Substitutions in a minibinder against an AbiEii/AbiGii family nucleotidyl transferase

The surface that the binder covers runs from the target's N-terminal loop across several helices and their neighbouring loops. It mixes aromatic and aliphatic side chains with many charged ones. The target is a Bacteroidota nucleotidyl transferase of the AbiEii/AbiGii toxin family, and the binder has 74 residues.

Target sequence: MTRCFVLSDLFAGKMHALVFRNWKSRVKGRDWYDFEWYVRNGTELNFDHLQERIRQFDGLELNKEQFIEKLKERLAHTDINAVKRDVQRFVVNPEELEIWSNDYFLQVADMIRFK

Starting binder: ENYEGKIIWVQAKQEGDRYIIALYIYDLDGNFLNEVADVFTKEEAEKVLKKFKPGSEIIADKEISDEIFYYFLQ

Predicted complex (target, then binder):
């Protein structure tokens, strides 16, 4: 029985990284690529797991609405072209990135389902 | 971090157009040390699974230990 590898827990780990990672002005486009996939796959986000990570690493206690607000702030204000440039070296078909915009990812965020 | 000399048990599962690959890491006495996993594209998974064959028990050398960090712990 895999306790650390339930998809809902992996999704939580990526969401923590996407929202709270501080890479000294470098964006990690792979986190956006994986976020899109988790939502498209219909993976439910384990919010209890995410909340525990946020408390442990960031010293914050957020509810779901507060987390979504922070996520949307990050998605709206990150330079999407920097995200696309960073992820291009991993993507076989760059046409996958043509739909990528800040507004697109805000829509992806609206599609998150919680476990 | 160094998993040299540890036992690696490999599990892989296809999930849509991606692959979940999980490593279960034990010391030589059989104590569970760590579980690492990620979701990979088909192309990435092909590379990872050459090193980490599903259903096998691997005793990690230095190269395998480095590959764990490269693919799972960046």
């Amino acid at each position: 029985m895999t306790r650390c590898f339930v998809l809902s827990d992996l999704f939580a780990g990526k969401m923590h990284a996407l929202v709270f990672r501080n890479w000294k002005s470098r964006v990690k486009g792979r986190d956006w690529y994986d976020f899109e996939w988790y939502v498209r796959n219909g993976t439910e986000l384990n919010f209890d797991h995410l909340q525990e990570r946020i408390r442990q690493f960031d010293g914050l206690e957020l509810n779901k609405e507060q987390f979504i607000e922070k996520l949307k702030e990050r998605l709206a204000h990150t330079d999407i072209n920097a995200v696309k440039r960073d992820v291009q070296r991993f993507v076989v078909n760059p046409e996958e990135l043509e739909i990528w915009s800040n507004d697109y990812f805000l829509q992806v965020a609206d599609m998150i389902r919680f476990k | 971090e160094n998993y040299e000399g540890k036992i690696i048990w490999v599990q892989a599962k296809q999930e849509g157009d991606r692959y979940i690959i999980a490593l279960y890491i034990y010391d030589l006495d059989g104590n569970f040390l760590n579980e690492v996993a990620d979701v990979f594209t088909k192309e990435e998974a092909e590379k990872v699974l050459k090193k980490f064959k599903p259903g096998s028990e691997i005793i990690a050398d230095k190269e395998i230990s480095d590959e764990i960090f490269y693919y799972f712990l960046q």

All structures and effects on binding here are computational predictions, with nothing measured. Each round makes a substitution in the parent, the best binder so far.

Round 1. The predicted effect of V39→I on binding is positive. On strand 3, both residues pack against target W37 and Y38 and hydrogen-bond to target R30 through the backbone. Isoleucine also reaches target D34, and binder D38 gains a salt bridge to target K14. The extra carbon probably fills this site better. I39 is carried forward.

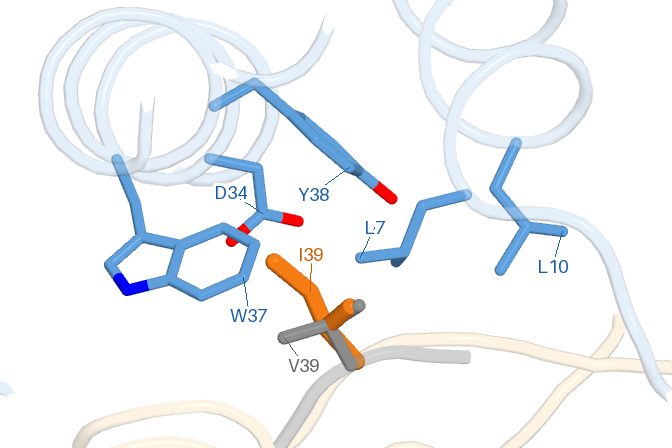
V39→I, with the old side chain in gray, the new one in orange and target L7, L10, D34, W37 and Y38 in blue. Throughout, dashed lines are the polar contacts of just the one model drawn; the text goes by what most predictions agree on, which may be fewer bonds.

Round 2. For the E15→W variant, the computed affinity declines. On strand 1, tryptophan keeps the glutamate's contacts with target L7 and W37 and adds a hydrogen bond to target N41. These contacts do not explain the decline, though added bulk or lost charge might. The parent keeps E15.

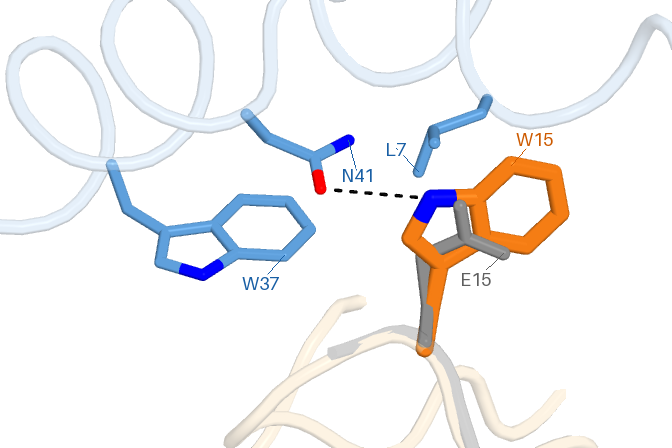
E15→W beside target L7, W37 and N41.

Round 3. In the model, the I20→W variant seems to bind far less strongly than the parent. I20, on strand 2, rests against target F5 and L7, whereas the variant cannot be placed reliably on the target. The indole may be too large for this hydrophobic patch. I20 stays.

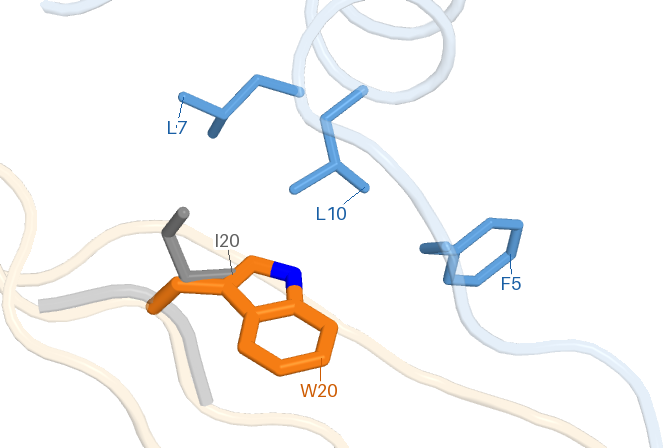
I20→W with target F5, L7 and L10.

Round 4. Against the parent, E43→D is predicted to leave binding about unchanged. Either acid on helix 1 only grazes target V92, so shortening the side chain presumably has little to disturb. The substitution is not kept.

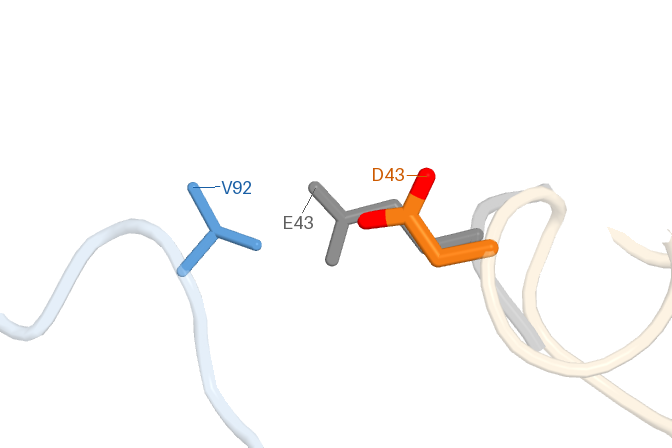
E43→D near target V92.

Round 5. The modelled effect of I64→D on binding is positive. Neither residue holds a steady contact with the target from this loop. Elsewhere, target R3 gains packing from binder F32 and loses its salt bridge with binder E35. Aspartate may suit an exposed loop better, but the contacts give no clear cause. D64 joins the parent.

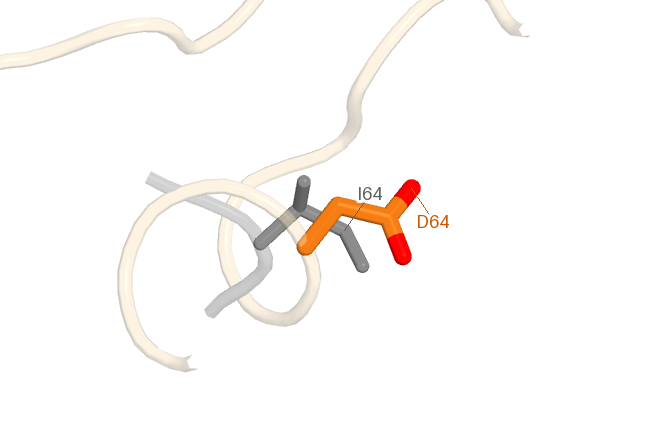
I64→D, with no target residue close enough to draw.

Round 6. For the E15→Y variant, predicted affinity falls sharply. Glutamate lies against target L7 and W37, but with tyrosine no dependable binding arrangement emerges. Taken with round 2, this suggests that the position suits a flexible acid better than an aromatic ring. E15 remains.

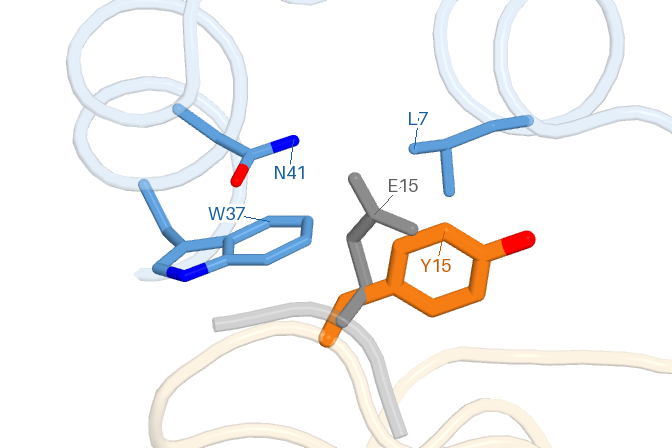
E15→Y with target L7, W37 and N41.

Round 7. The W9→E variant appears, by computation, to bind more strongly than the parent. Tryptophan on strand 1 has no lasting target contact, while glutamate brushes target M1, T2 and R3. Binder E35 gains packing on target F5, and binder Y70 on target K28 and R30, although binder R18 and Y24 lose some packing. An acid plausibly complements the positive charge around target R3. E9 is carried forward.

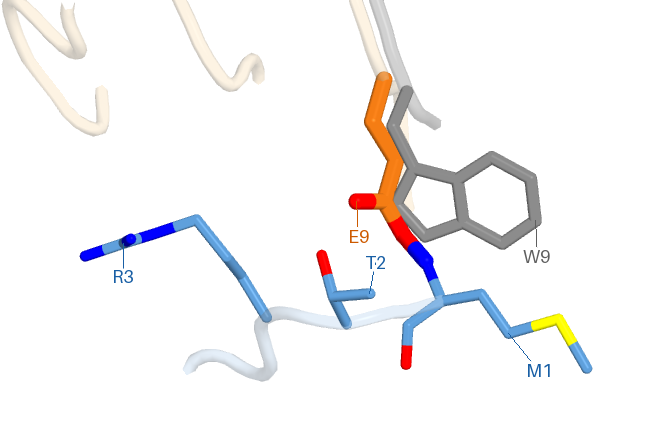
W9→E beside target M1, T2 and R3.

Round 8. Against the parent, E9→I is predicted to give a much poorer binder. The light contact with the target's first residues disappears, and binder Y70 loses its hold on target K28, R30 and D86. Both hydrophobic residues tried here trail glutamate, which suggests that charge or polarity matters. The parent keeps E9.

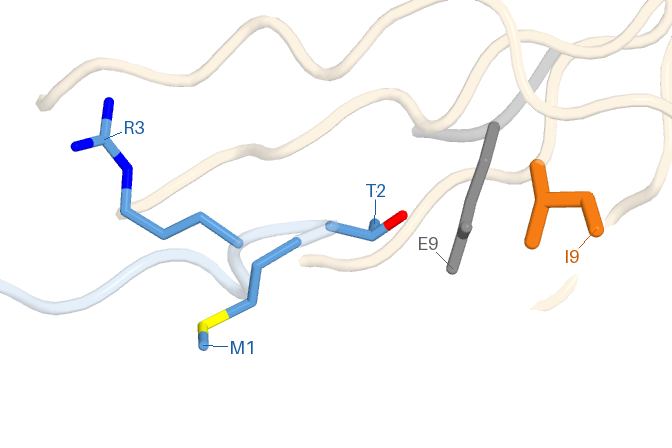
E9→I beside target M1, T2 and R3.

Round 9. The computed effect of A37→G on binding is negative. The alanine methyl on strand 3 sits against target L10, which glycine scarcely reaches, and binder Y71 loses its hydrogen bond to target R26. Glycine probably leaves a gap and may also loosen the strand. A37 stays.

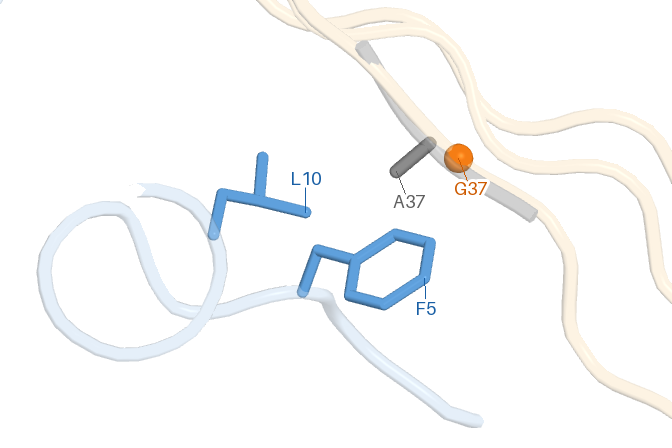
A37→G with target F5 and L10.

Round 10. For the D17→K variant, the expected affinity declines. The loop aspartate hydrogen-bonds to target W37, whereas lysine finds no steady partner and the binder shifts on the target. Lysine's side chain cannot accept a hydrogen bond from the indole, and its charge may be unwelcome near target R40. D17 is retained.

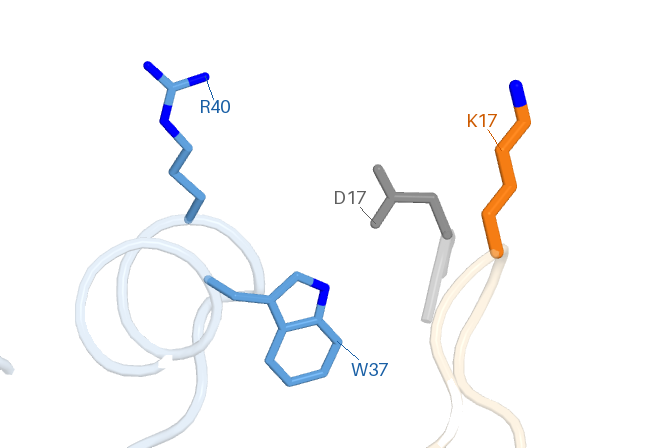
D17→K near target W37 and R40.

Round 11. As modelled, the D17→F variant seems to bind far less strongly than the parent. The hydrogen bond to target W37 is lost again, and the ring makes no lasting contact in its place. Phenylalanine is neutral, so repulsion alone cannot account for both results at this position, and the missing carboxylate is the likelier shared cause. The parent is unchanged.

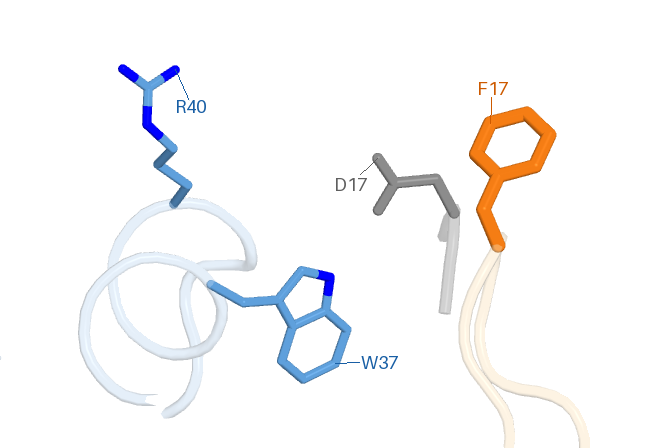
D17→F near target W37 and R40.

Round 12. Y70→R is predicted to make a much poorer binder than the parent. From helix 2, tyrosine packs against target K28, R30 and F90 and hydrogen-bonds to target D86. Arginine gives up all of this and puts a positive charge beside target K28, probably adding repulsion to the lost packing. Y70 stays.

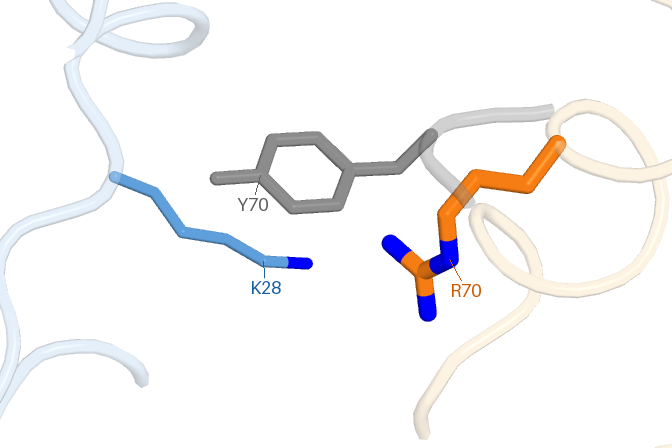
Y70→R near target K28, with the old binder laid onto the new pose.

Round 13. The predicted effect of F32→T on binding is strongly negative. The loop phenylalanine lies against target R3, a contact that threonine does not sustain. The binder shifts, and its Y70 and Y71 lose hydrogen bonds to target D86 and R26, respectively. The broad ring may help set the orientation of the whole binder. F32 is kept.

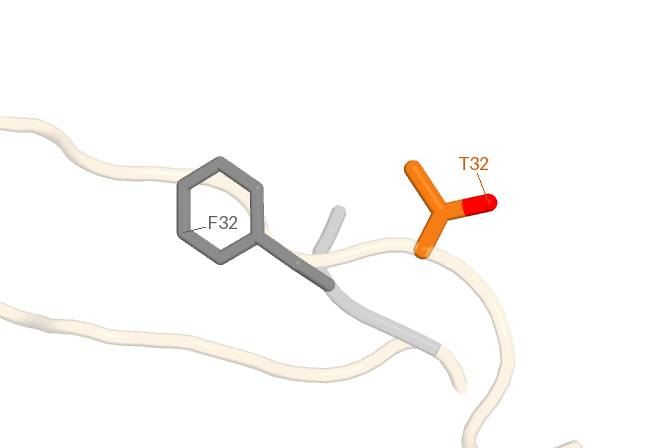
F32→T, with the old binder laid onto the new pose and no target residue close enough to draw.

Round 14. For the D17→Y variant, computed affinity drops steeply. Tyrosine loses the hydrogen bond to target W37 and settles on no other partner. New contacts elsewhere, including binder N34 with target R53, apparently do not compensate. All the replacements tried here point to a preference for a small, acidic hydrogen-bond acceptor. D17 remains.

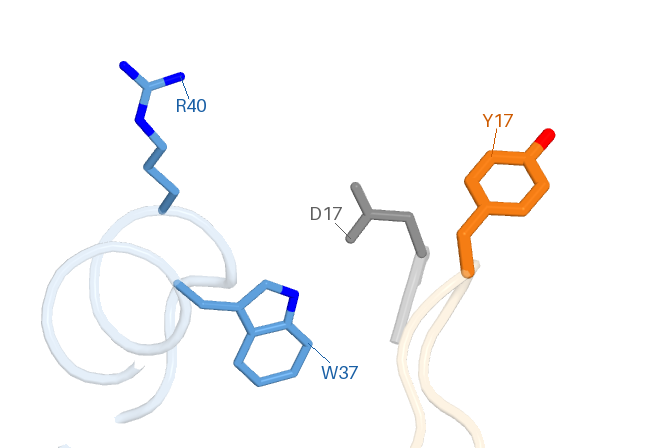
D17→Y near target W37 and R40.

Round 15. In the prediction, the D66→S variant seems to bind more strongly than the parent. Aspartate on helix 2 forms a salt bridge with target K14, which serine only skims. Binder Y71 also loses its bond to target R26. However, binder D61 gains a salt bridge to target R21, binder E63 meets target H16, and binder Y24 meets target C4. A small neutral residue may let neighbouring segments settle better. S66 is carried forward.

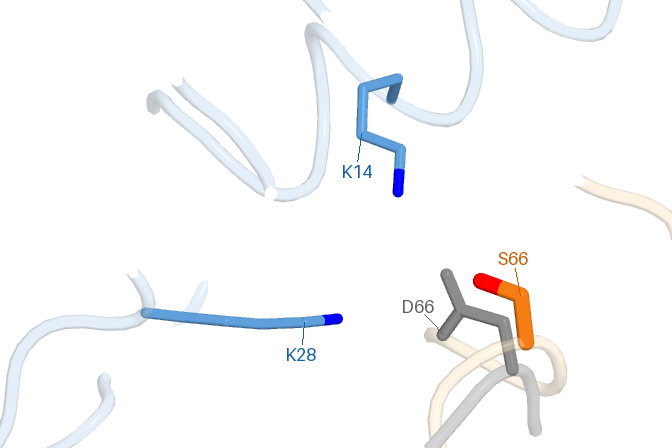
D66→S with target K14 and K28.

Round 16. Against the parent, E44→H is expected to leave a far poorer binder. Glutamate on helix 1 forms a salt bridge with target R30, while histidine merely grazes target F90. The binder moves, and its D17 parts from target W37 and R40. The original charge pair probably helps hold the interface in register. E44 stays.

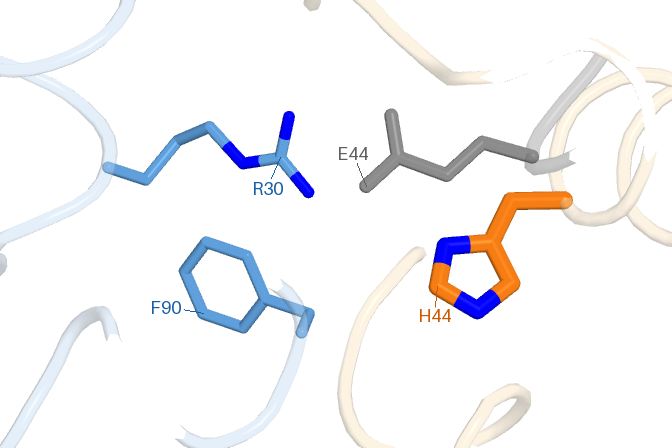
E44→H with target R30 and F90.

Round 17. The modelled effect of A22→L on binding is strongly negative. Both residues contact target F5 from strand 2. With leucine, binder R18, Y24 and D61 lose contacts with target Y33, C4 and R21, respectively, while salt bridges form to target R3 and K28. The larger side chain may push the surrounding surfaces out of fit. A22 is kept.

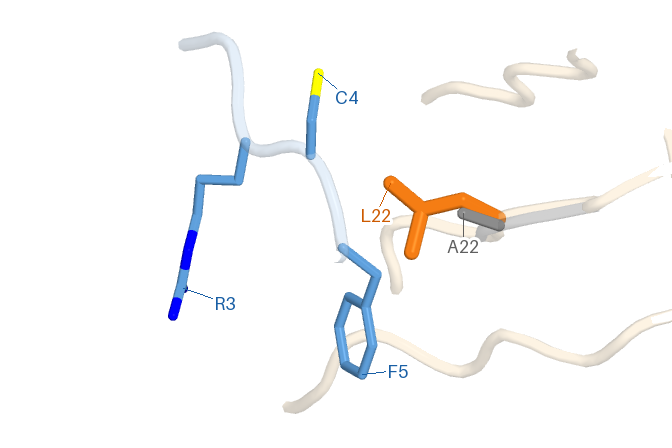
A22→L beside target R3, C4 and F5.

The best design overall is that of round 15, which carries W9→E + V39→I + I64→D + D66→S. Its predicted binding is far better than that of the starting binder, and its interface is modelled with confidence.

Final binder: ENYEGKIIEVQAKQEGDRYIIALYIYDLDGNFLNEVADIFTKEEAEKVLKKFKPGSEIIADKEDSSEIFYYFLQ

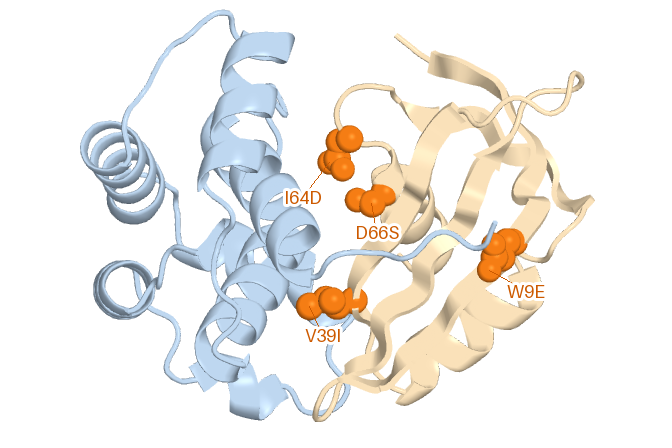
The whole final complex, with the target in pale blue, the binder in pale orange and the side chains that differ from the start as orange spheres.

Against this target, the predictions favor a closely fitted hydrophobic face on the binder's strands. Binder I39 covers target W37 and Y38, while binder I20, A22 and A37 cover the patch formed by target F5, L7 and L10. Size appears to matter in both directions: isoleucine is preferred to valine at 39 and alanine to glycine at 37, but tryptophan at 20 and leucine at 22 are heavily disfavored.

Around that face, the predictions favor acids and well-placed rings. Binder D17 pairs with target W37 and R40, binder E44 with target R30, and binder E9 suits the region near the target's N-terminus. Binder D64, although without a steady partner when introduced, forms salt bridges with target R21 and K28 in the final model. Aromatic rings are favored at binder 32, against target R3, and at binder 70, among target K28, R30 and F90. An acid is not preferred everywhere, since serine outranks a salt-bridging aspartate at binder 66, while position 43 accepts either acid. In the binder, the predictions argue against aromatic residues at 15 or 17, hydrophobic residues at 9, and positive charges at 17 or 70, where the target already presents basic side chains.